Researcher: How can a small helical protein grip a site where tryptophan and tyrosine rings sit among charges of both signs? The target is interferon-induced protein 44-like from Ruditapes philippinarum, possibly one domain of it.

Target sequence: MNFGIHLGKGLTWWFPWREPDEGFCWTEDTEKKLKTEIEGIKPTERSGLTKLKALTIGACGHGKSALINSIASINAGYKTTVCNAAPSNETVTRVFRDIEFDDEFGQCVFGDISGLPLSTDIDPFLDDIKLIINGHIKSGYKFDPKKSISPENKEYYKETPSISDKIHCAIIVFDSRHWEEIHKSIIRNVKKIMETLHSMNIPVIAVLTKTDKLSAQVKYNVESIFRCKKTQQAVNKVAEQLAIPAPKVFPVVNFEERDHFTWRESIPILLFLRAYLRMAKEHAHHADEVVKKKI

Starting 87-residue minibinder: MTLEELARYQYDQIQESMPLFKKMARNGIEITDEDFDEAKQLYDAYMEVMDNVDKYKKMSGEELQEEYEKFKEKYEKLKNKNEKKLS

The predicted pose of the binder on its target:
């Protein structure tokens, strides 16, 4: 048999550029299997954790709120809104909020930042990121662009965080349509955040939103998300810009502009959730082992 | 017929071509250059729609039904020809 010769004739369109699992297929049963698998990804019993918290970061207009609302809608079984998009990165006070989910996604928590600062000096924000990672900043804290949180701020500073308060994964969200030309201020400041995350050994996943706006193929047949050249190019470019492996970049279609959602649009989001939970669980387990050895 | 229905049908039938060719290969049946060219013509017809969505959005349901019938005829010709090789 000589498929290699025929692939040289431009038949690459039949083969996906990503196969999430061996023998992966797009069926309603695949959605159900992914949901069951996600529910089974929990912190190790020895850790004492019940939650796997991730930090979520994305510039205004890049679809982070829509992604979070899509996840909530999959969990609820109907369209719902738990997060509102910030109107602008420059005009809105940035707030840190814990976003929790019920039942099947009960182990998921997003420590969400409402936007991305675009100024050239974000050192106070980076200092706050370090404190968030270690669990010191409570939900509702409003960032001050000039100063990091004071430990004397008893309302929002947690002196003795639990391991459940700590960040075990970071999620960075980009609009897929900007893959060729990410705004300089956005990529500059994301890279500074990445340096902070790396220095603290926090694993990173990227999500590319609005792939249905990038590609008509994805809009009309969401299964094309792992076949379409435009989506592949966007994934590879973002992976290069962030210096992370391409398999850690997840393209999705958000539900926000639709009255209904289907199991098909759920699958890319569920694949992302599974990856985040696996990485967060591994990170939490490693951190637990280090603590036990020091005792 | 809607554009959504046409695009879904075209995509689905193109994806069915791969299992057919794999089955032929497993049974020692040669997949000819003509077989691959015919499958490429189906893909090219689908990509014409996907690359020109604004044109196809303006078509009536009857015009879209005609595009569906043209595609279906080509797909069924390819399918029937190659399934006979397997029998």
């Amino acid at each position: 048999m000589n498929f290699g010769i025929h692939l040289g004739k431009g038949l690459t369109w039949w083969f996906p550029w990503r196969e999430p699992d061996e023998g992966f297929c797009w069926t309603e049963d695949t959605e159900k299997k992914l949901k069951t698998e996600i529910e089974g990804i929990k912190p190790t019993e020895r850790s004492g954790l019940t939650k796997l918290k991730a930090l979520t970061i994305g510039a205004c207009g890049h679809g982070k709120s829509a992604l979070i609302n899509s996840i909530a809608s999959i969990n609820a079984g109907y369209k719902t809104t738990v997060c509102n998009a910030a109107p602008s990165n420059e005009t809105v006070t940035r707030v840190f909020r814990d976003i929790e989910f019920d039942d099947e996604f009960g182990q998921c928590v997003f420590g969400d930042i409402s936007g991305l600062p675009l100024s050239t000096d974000i050192d106070p924000f980076l200092d706050d990121i370090k404190l968030i990672i270690n669990g010191h900043i409570k939900s509702g804290y409003k960032f001050d662009p000039k100063k990091s949180i004071s430990p004397e701020n008893k309302e929002y500073y947690k002196e003795t965080p639990s391991i459940s308060d700590k960040i075990h994964c970071a999620i960075i969200v980009f609009d897929s349509r900007h893959w060729e030309e990410i705004h300089k201020s956005i990529i500059r400041n994301v890279k500074k955040i990445m340096e902070t995350l790396h220095s603290m050994n926090i694993p990173v996943i990227a999500v590319l939103t609005k792939t249905d706006k990038l590609s008509a193929q994805v809009k009309y047949n969401v299964e094309s998300i792992f076949r379409c050249k435009k989506t592949q190019q966007a994934v590879n470019k973002v992976a290069e810009q962030l210096a992370i492996p391409a398999p850690k970049v997840f393209p999705v279609v958000n539900f926000e502009e639709r009255d209904h959602f289907t199991w098909r649009e759920s699958i890319p989001i569920l694949l992302f959730l599974r990856a985040y939970l696996r990485m967060a669980k591994e990170h939490a387990h490693h951190a637990d082992e280090v603590v036990k050895k020091k005792i | 017929m809607t554009l959504e229905e046409l695009a879904r049908y075209q995509y689905d039938q193109i994806q069915e071509s791969m299992p057919l060719f794999k089955k032929m290969a497993r049974n020692g049946i040669e997949i000819t250059d003509e077989d691959f060219d015919e499958a490429k013509q189906l893909y090219d017809a689908y990509m014409e729609v996907m690359d020109n969505v604004d044109k196809y959005k303006k078509m009536s349901g009857e015009e879209l039904q005609e595009e569906y019938e043209k595609f279906k005829e080509k797909y069924e010709k390819l399918k029937n020809k190659n399934e006979k090789k397997l029998s």

Modeller: The structures and binding outcomes here are predictions, with no measurements behind them. Each variant carries edits to the best binder so far, called the template.

Researcher: Can a variant with L3->F, A39->L and V53->R out-bind the starting template?

Modeller: No, it is predicted to fall far short, with no reliable bound arrangement. In the template, L3 in helix 1 and V53 in helix 3 rest against target Y220, while A39 in helix 2 meets target W14. Larger side chains may crowd these rings, but no single edit can be blamed.

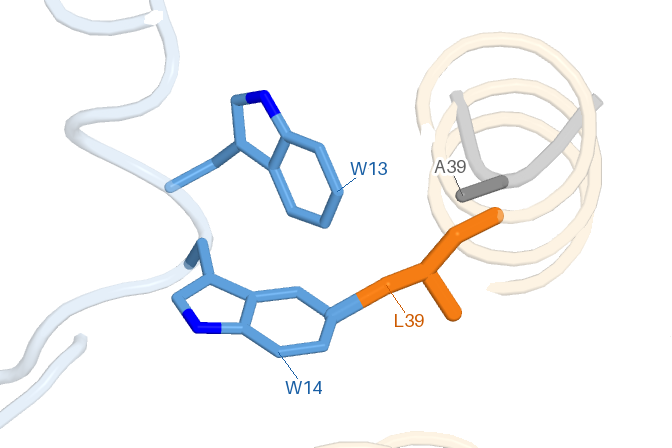
Binder edit A39->L is shown with target W13 and W14, with the old side chain gray, the new one orange and target residues blue. Dashes in these pictures mark polar contacts in a single prediction; the text goes by what most predictions agree on, which may be fewer bonds.

Researcher: Do R8->Q, I31->D and A39->M weaken the interaction?

Modeller: Yes, the predicted interaction weakens. Binder R8, in helix 1, forms a salt bridge with target E223 and touches N221 and R264; glutamine retains only its hydrogen bond to N221. Binder loop position 31 shifts from target F3 to H6, and position 39 from target W14 to W13. The lost charge pair is one plausible cause.

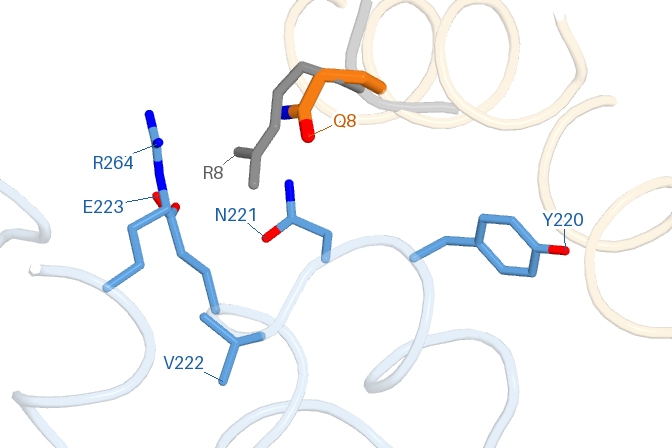
Binder edit R8->Q is shown with target N221, E223 and R264.

Researcher: Do R8->D, D33->Q and Y46->Q push affinity up or down?

Modeller: Far down, in the prediction, and the binder has no dependable placement. In the template's helix 2, D33 pairs with target K9 and Y46 hydrogen-bonds to target N221. Both links are put at risk, and aspartate at position 8 may repel target E223.

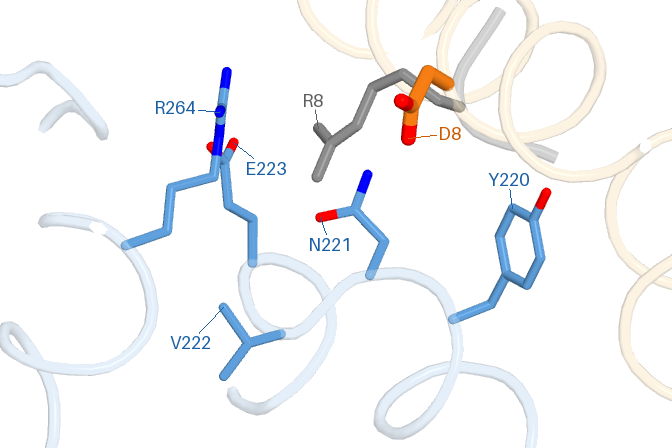
Binder edit R8->D is shown with target N221, E223 and R264.

Researcher: Can R8->K, Y11->K and Q15->M together beat the template?

Modeller: No, predicted binding is far worse, with no convincing complex. In the template's helix 1, Y11 lies against target N221, E223 and R227, and both Y11 and Q15 hydrogen-bond to R227. Lysine at 11 would bring positive charge near that arginine, and methionine lacks glutamine's amide, so several things could contribute.

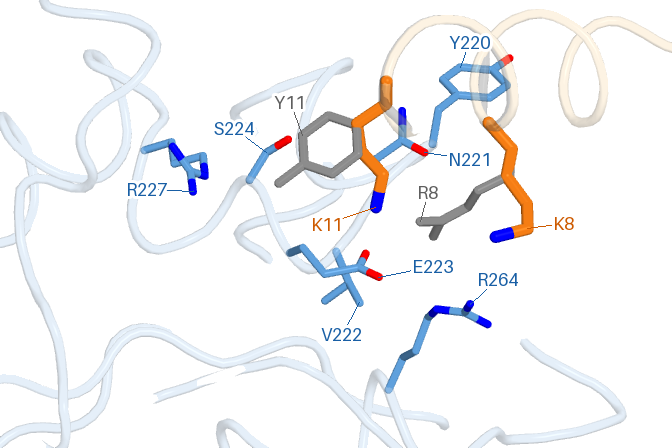
Binder edits R8->K and Y11->K, overlaid on the template's pose, are shown with target N221, E223, R227 and R264.

Researcher: Does K57->E loosen the binder's hold?

Modeller: No, predicted binding is essentially unaffected. Binder K57, in helix 3, sits near the like charge of target K219. Glutamate forms a salt bridge there and hydrogen-bonds to target Y220, while binder V53 moves from Y220 to target A216. These changes may offset each other, and the template keeps K57.

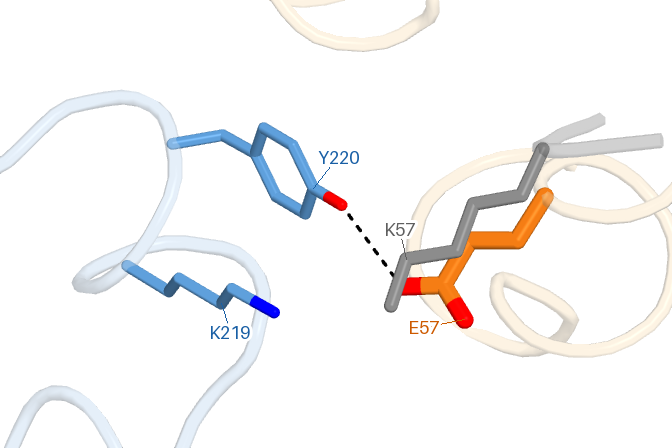
Binder edit K57->E is shown with target K219 and Y220.

Researcher: Which way do R8->K, Q15->N and F36->K move affinity?

Modeller: Neither direction, the prediction suggests. Binder K8 loses arginine's links to target N221 and E223 but stays near positive R264. Binder N15 keeps the hydrogen bond to target R227 and adds one to W14. In helix 2, K36 gives up phenylalanine's contacts with target F3 and H6, keeps L11 and bonds to the K9 backbone. Gains may balance losses, and the template stands.

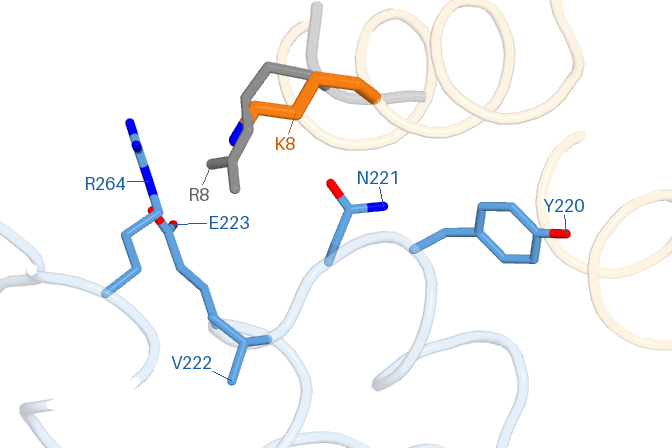
Binder edit R8->K is shown with target N221, E223 and R264.

Researcher: Can R8->Q alone out-bind the template?

Modeller: No, it is predicted to fall short. Glutamine still hydrogen-bonds to target N221, but the E223 salt bridge goes, as do the bonds from binder A7 and Y46 to N221. This isolated edit suggests that arginine both supplies a useful charge and steadies neighboring contacts.

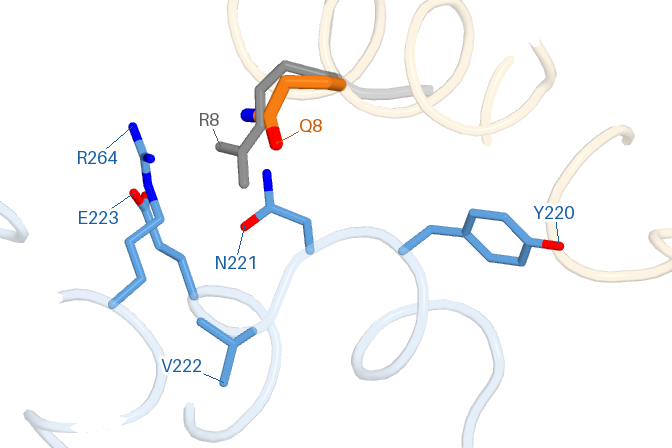
Binder edit R8->Q is shown with target Y220, N221, E223 and R264.

Researcher: Does E4->D weaken the interaction?

Modeller: No, the modelled interaction is about the same, so E4 stays. Either acid rests against target Y220 from helix 1, which suggests that this contact tolerates a shorter side chain.

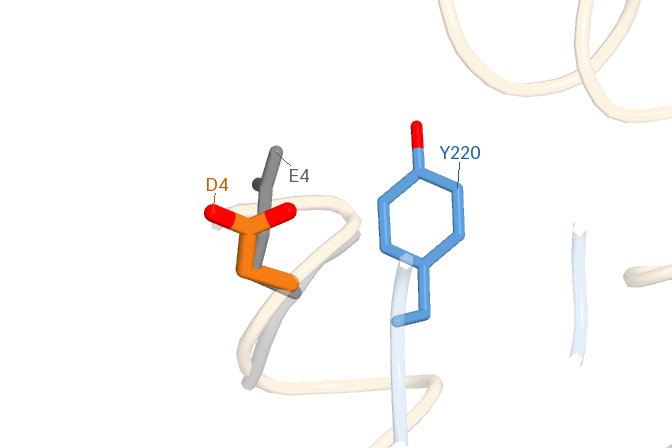
Binder edit E4->D is shown with target Y220.

Researcher: I'd welcome your view on whether R8->Q, Q15->D and M18->F raise or lower affinity.

Modeller: They lower the predicted affinity. Binder D15 forms a salt bridge with target R227, and F18 in helix 1 touches target F3, L11 and W14, where methionine meets W14 and F15. Yet binder Q8 again lacks the bridge to target E223, and the new contacts apparently fail to compensate.

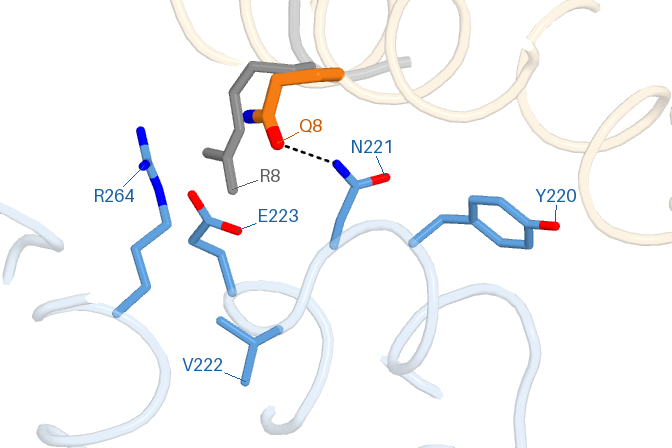
Binder edit R8->Q is shown with target N221, V222, E223 and R264.

Researcher: Can the I14->V variant out-bind the template?

Modeller: No, it ties in the prediction, and I14 stays. Valine preserves this helix 1 contact with target W13, although binder Y11 stops packing against target R227. A smaller branched hydrocarbon seems sufficient here.

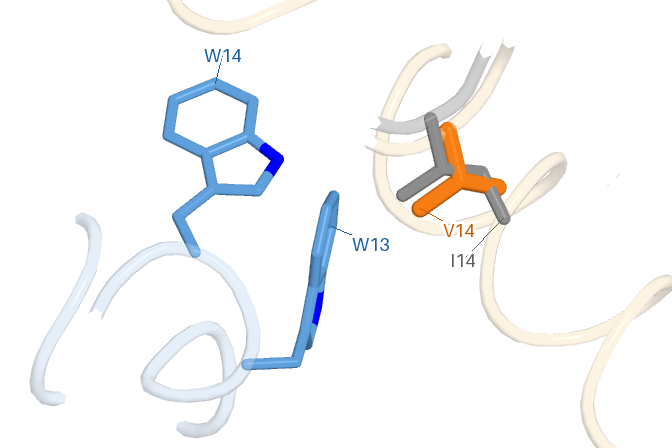
Binder edit I14->V is shown with target W13 and W14.

Researcher: Do I14->P, F36->Y and Y43->W weaken binding?

Modeller: Yes, computed binding weakens. Binder position 14 moves from target W13 to W14. Binder Y36 bonds to the target's H6 backbone but loses F3, and W43 in helix 2 reaches both tryptophans instead of only W13. These contacts don't readily explain the decline. Proline, lacking a backbone NH, may disturb helix 1, but its effect is not isolated.

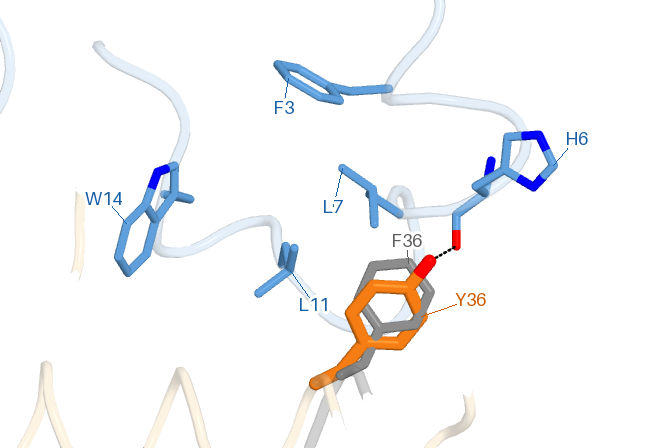
Binder edit F36->Y is shown with target F3, H6 and L11.

Researcher: Do A7->I, I14->T and A25->E, all in helix 1, send affinity up or down?

Modeller: Down, as modelled. They still touch target Y220, W13 and M1, respectively, but the backbone hydrogen bond between position 7 and target N221 disappears. Binder L3 also leaves Y220, and Y11 loses its bond to target R227. Bulk at 7 may displace the helix, or the more polar replacements may suit their hydrophobic partners less well.

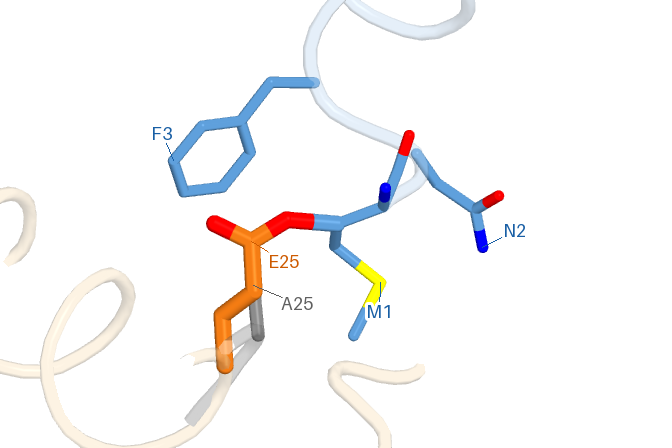
Binder edit A25->E is shown with target M1, N2 and F3.

Researcher: Can a variant with A7->S, Q15->N and F36->K out-bind the template?

Modeller: Yes, it is predicted to, and it becomes the new template. Binder S7 stays against target Y220, though without alanine's backbone bond to N221. Binder N15 adds packing and a hydrogen bond with target W14 while keeping R227, and K36 again trades target F3 and H6 for the K9 backbone. Those two edits only tie when paired with R8->K, so keeping arginine, adding serine or both may make the difference.

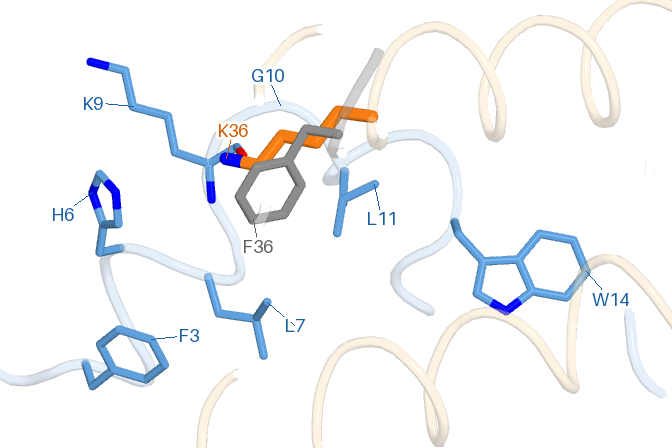
Binder edit F36->K is shown with target F3, H6, K9 and L11.

Researcher: Does Y46->E weaken this template's interaction?

Modeller: Yes, the predicted loss is large. Binder Y46 hydrogen-bonds to target N221, whereas glutamate hardly reaches it. Binder R8 and Y11 also lose packing against target R264 and W14, respectively. Tyrosine's long, rigid ring probably positions a hydroxyl in a way that a shorter, charged side chain cannot imitate.

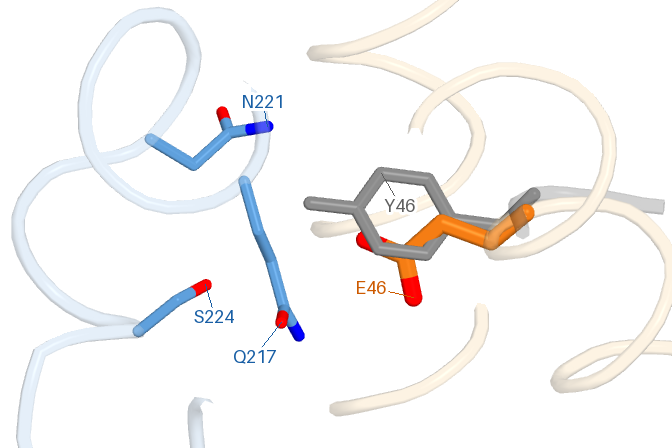
Binder edit Y46->E is shown with target Q217, N221 and S224.

Researcher: Where do S7->N, N15->D and K40->N take affinity?

Modeller: Far down, by prediction. Binder N7 gains a hydrogen bond to target N221, and N40 in helix 2 replaces lysine's packing on target W13 with bonds to W13 and the G10 backbone. Binder D15 forms a salt bridge with target R227, but both it and Y11 lose target W14. New polar links may be poor compensation for uncovering tryptophans. The template is unchanged.

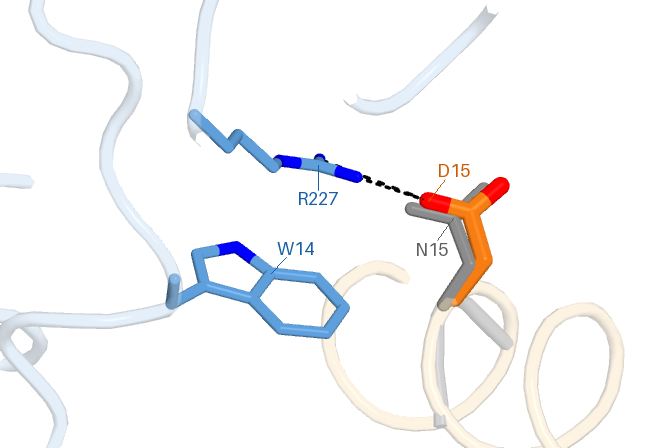
Binder edit N15->D is shown with target W14 and R227.

Researcher: Can the P19->K variant out-bind the template?

Modeller: Yes, predicted binding improves, and the edit is kept. Neither residue makes lasting contact with the target, and binder N15 loses its hydrogen bond to target W14, so contacts don't explain the gain. Position 19 lies within helix 1, where replacing proline may allow a more regular backbone.

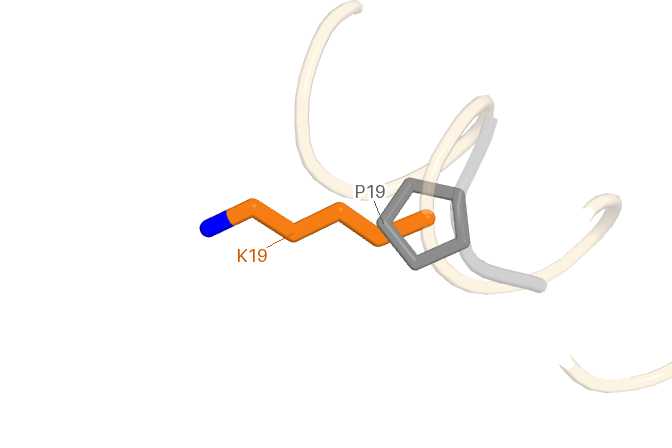
Binder edit P19->K is shown with no target residue near enough to draw.

Researcher: Which design comes out best overall?

Modeller: The one carrying A7->S, Q15->N, F36->K and P19->K, which is predicted to bind far better than the start and has a confidently modelled interface.

Final sequence: MTLEELSRYQYDQINESMKLFKKMARNGIEITDEDKDEAKQLYDAYMEVMDNVDKYKKMSGEELQEEYEKFKEKYEKLKNKNEKKLS

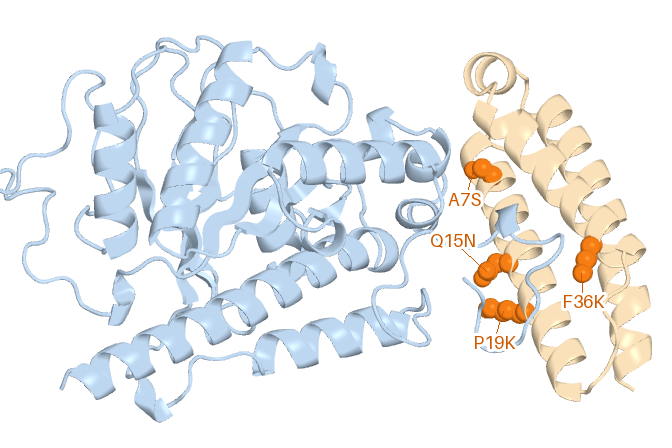
The whole final complex is shown with the target pale blue, the binder pale orange and side chains that differ from the start as orange spheres.

Researcher: What does this target want from a binder?

Modeller: The predictions favor covering its aromatic rings. Binder L3, E4, S7, M50 and V53 surround target Y220, while binder Y11, I14, N15, M18, A39, K40 and Y43 cover target W13 and W14. Position 4 accepts either acid, and position 14 either isoleucine or valine. Small serine at 7, neutral asparagine at 15 and lysine at 36, reaching the target's K9 backbone, are favored as a set.

Among the polar contacts, single edits most clearly support arginine at binder position 8, paired with target E223, and tyrosine at 46, bonded to target N221. Tyrosine at 11, bonded to target R227, also looks worth keeping, on less direct evidence.

The predictions argue against proline within helix 1. More tentatively, since these edits come only in combinations, they disfavor aspartate at 8 or 15 and larger side chains at 3, 7, 39 or 53. An added salt bridge is no assurance of better predicted binding, especially when existing packing is lost along with it.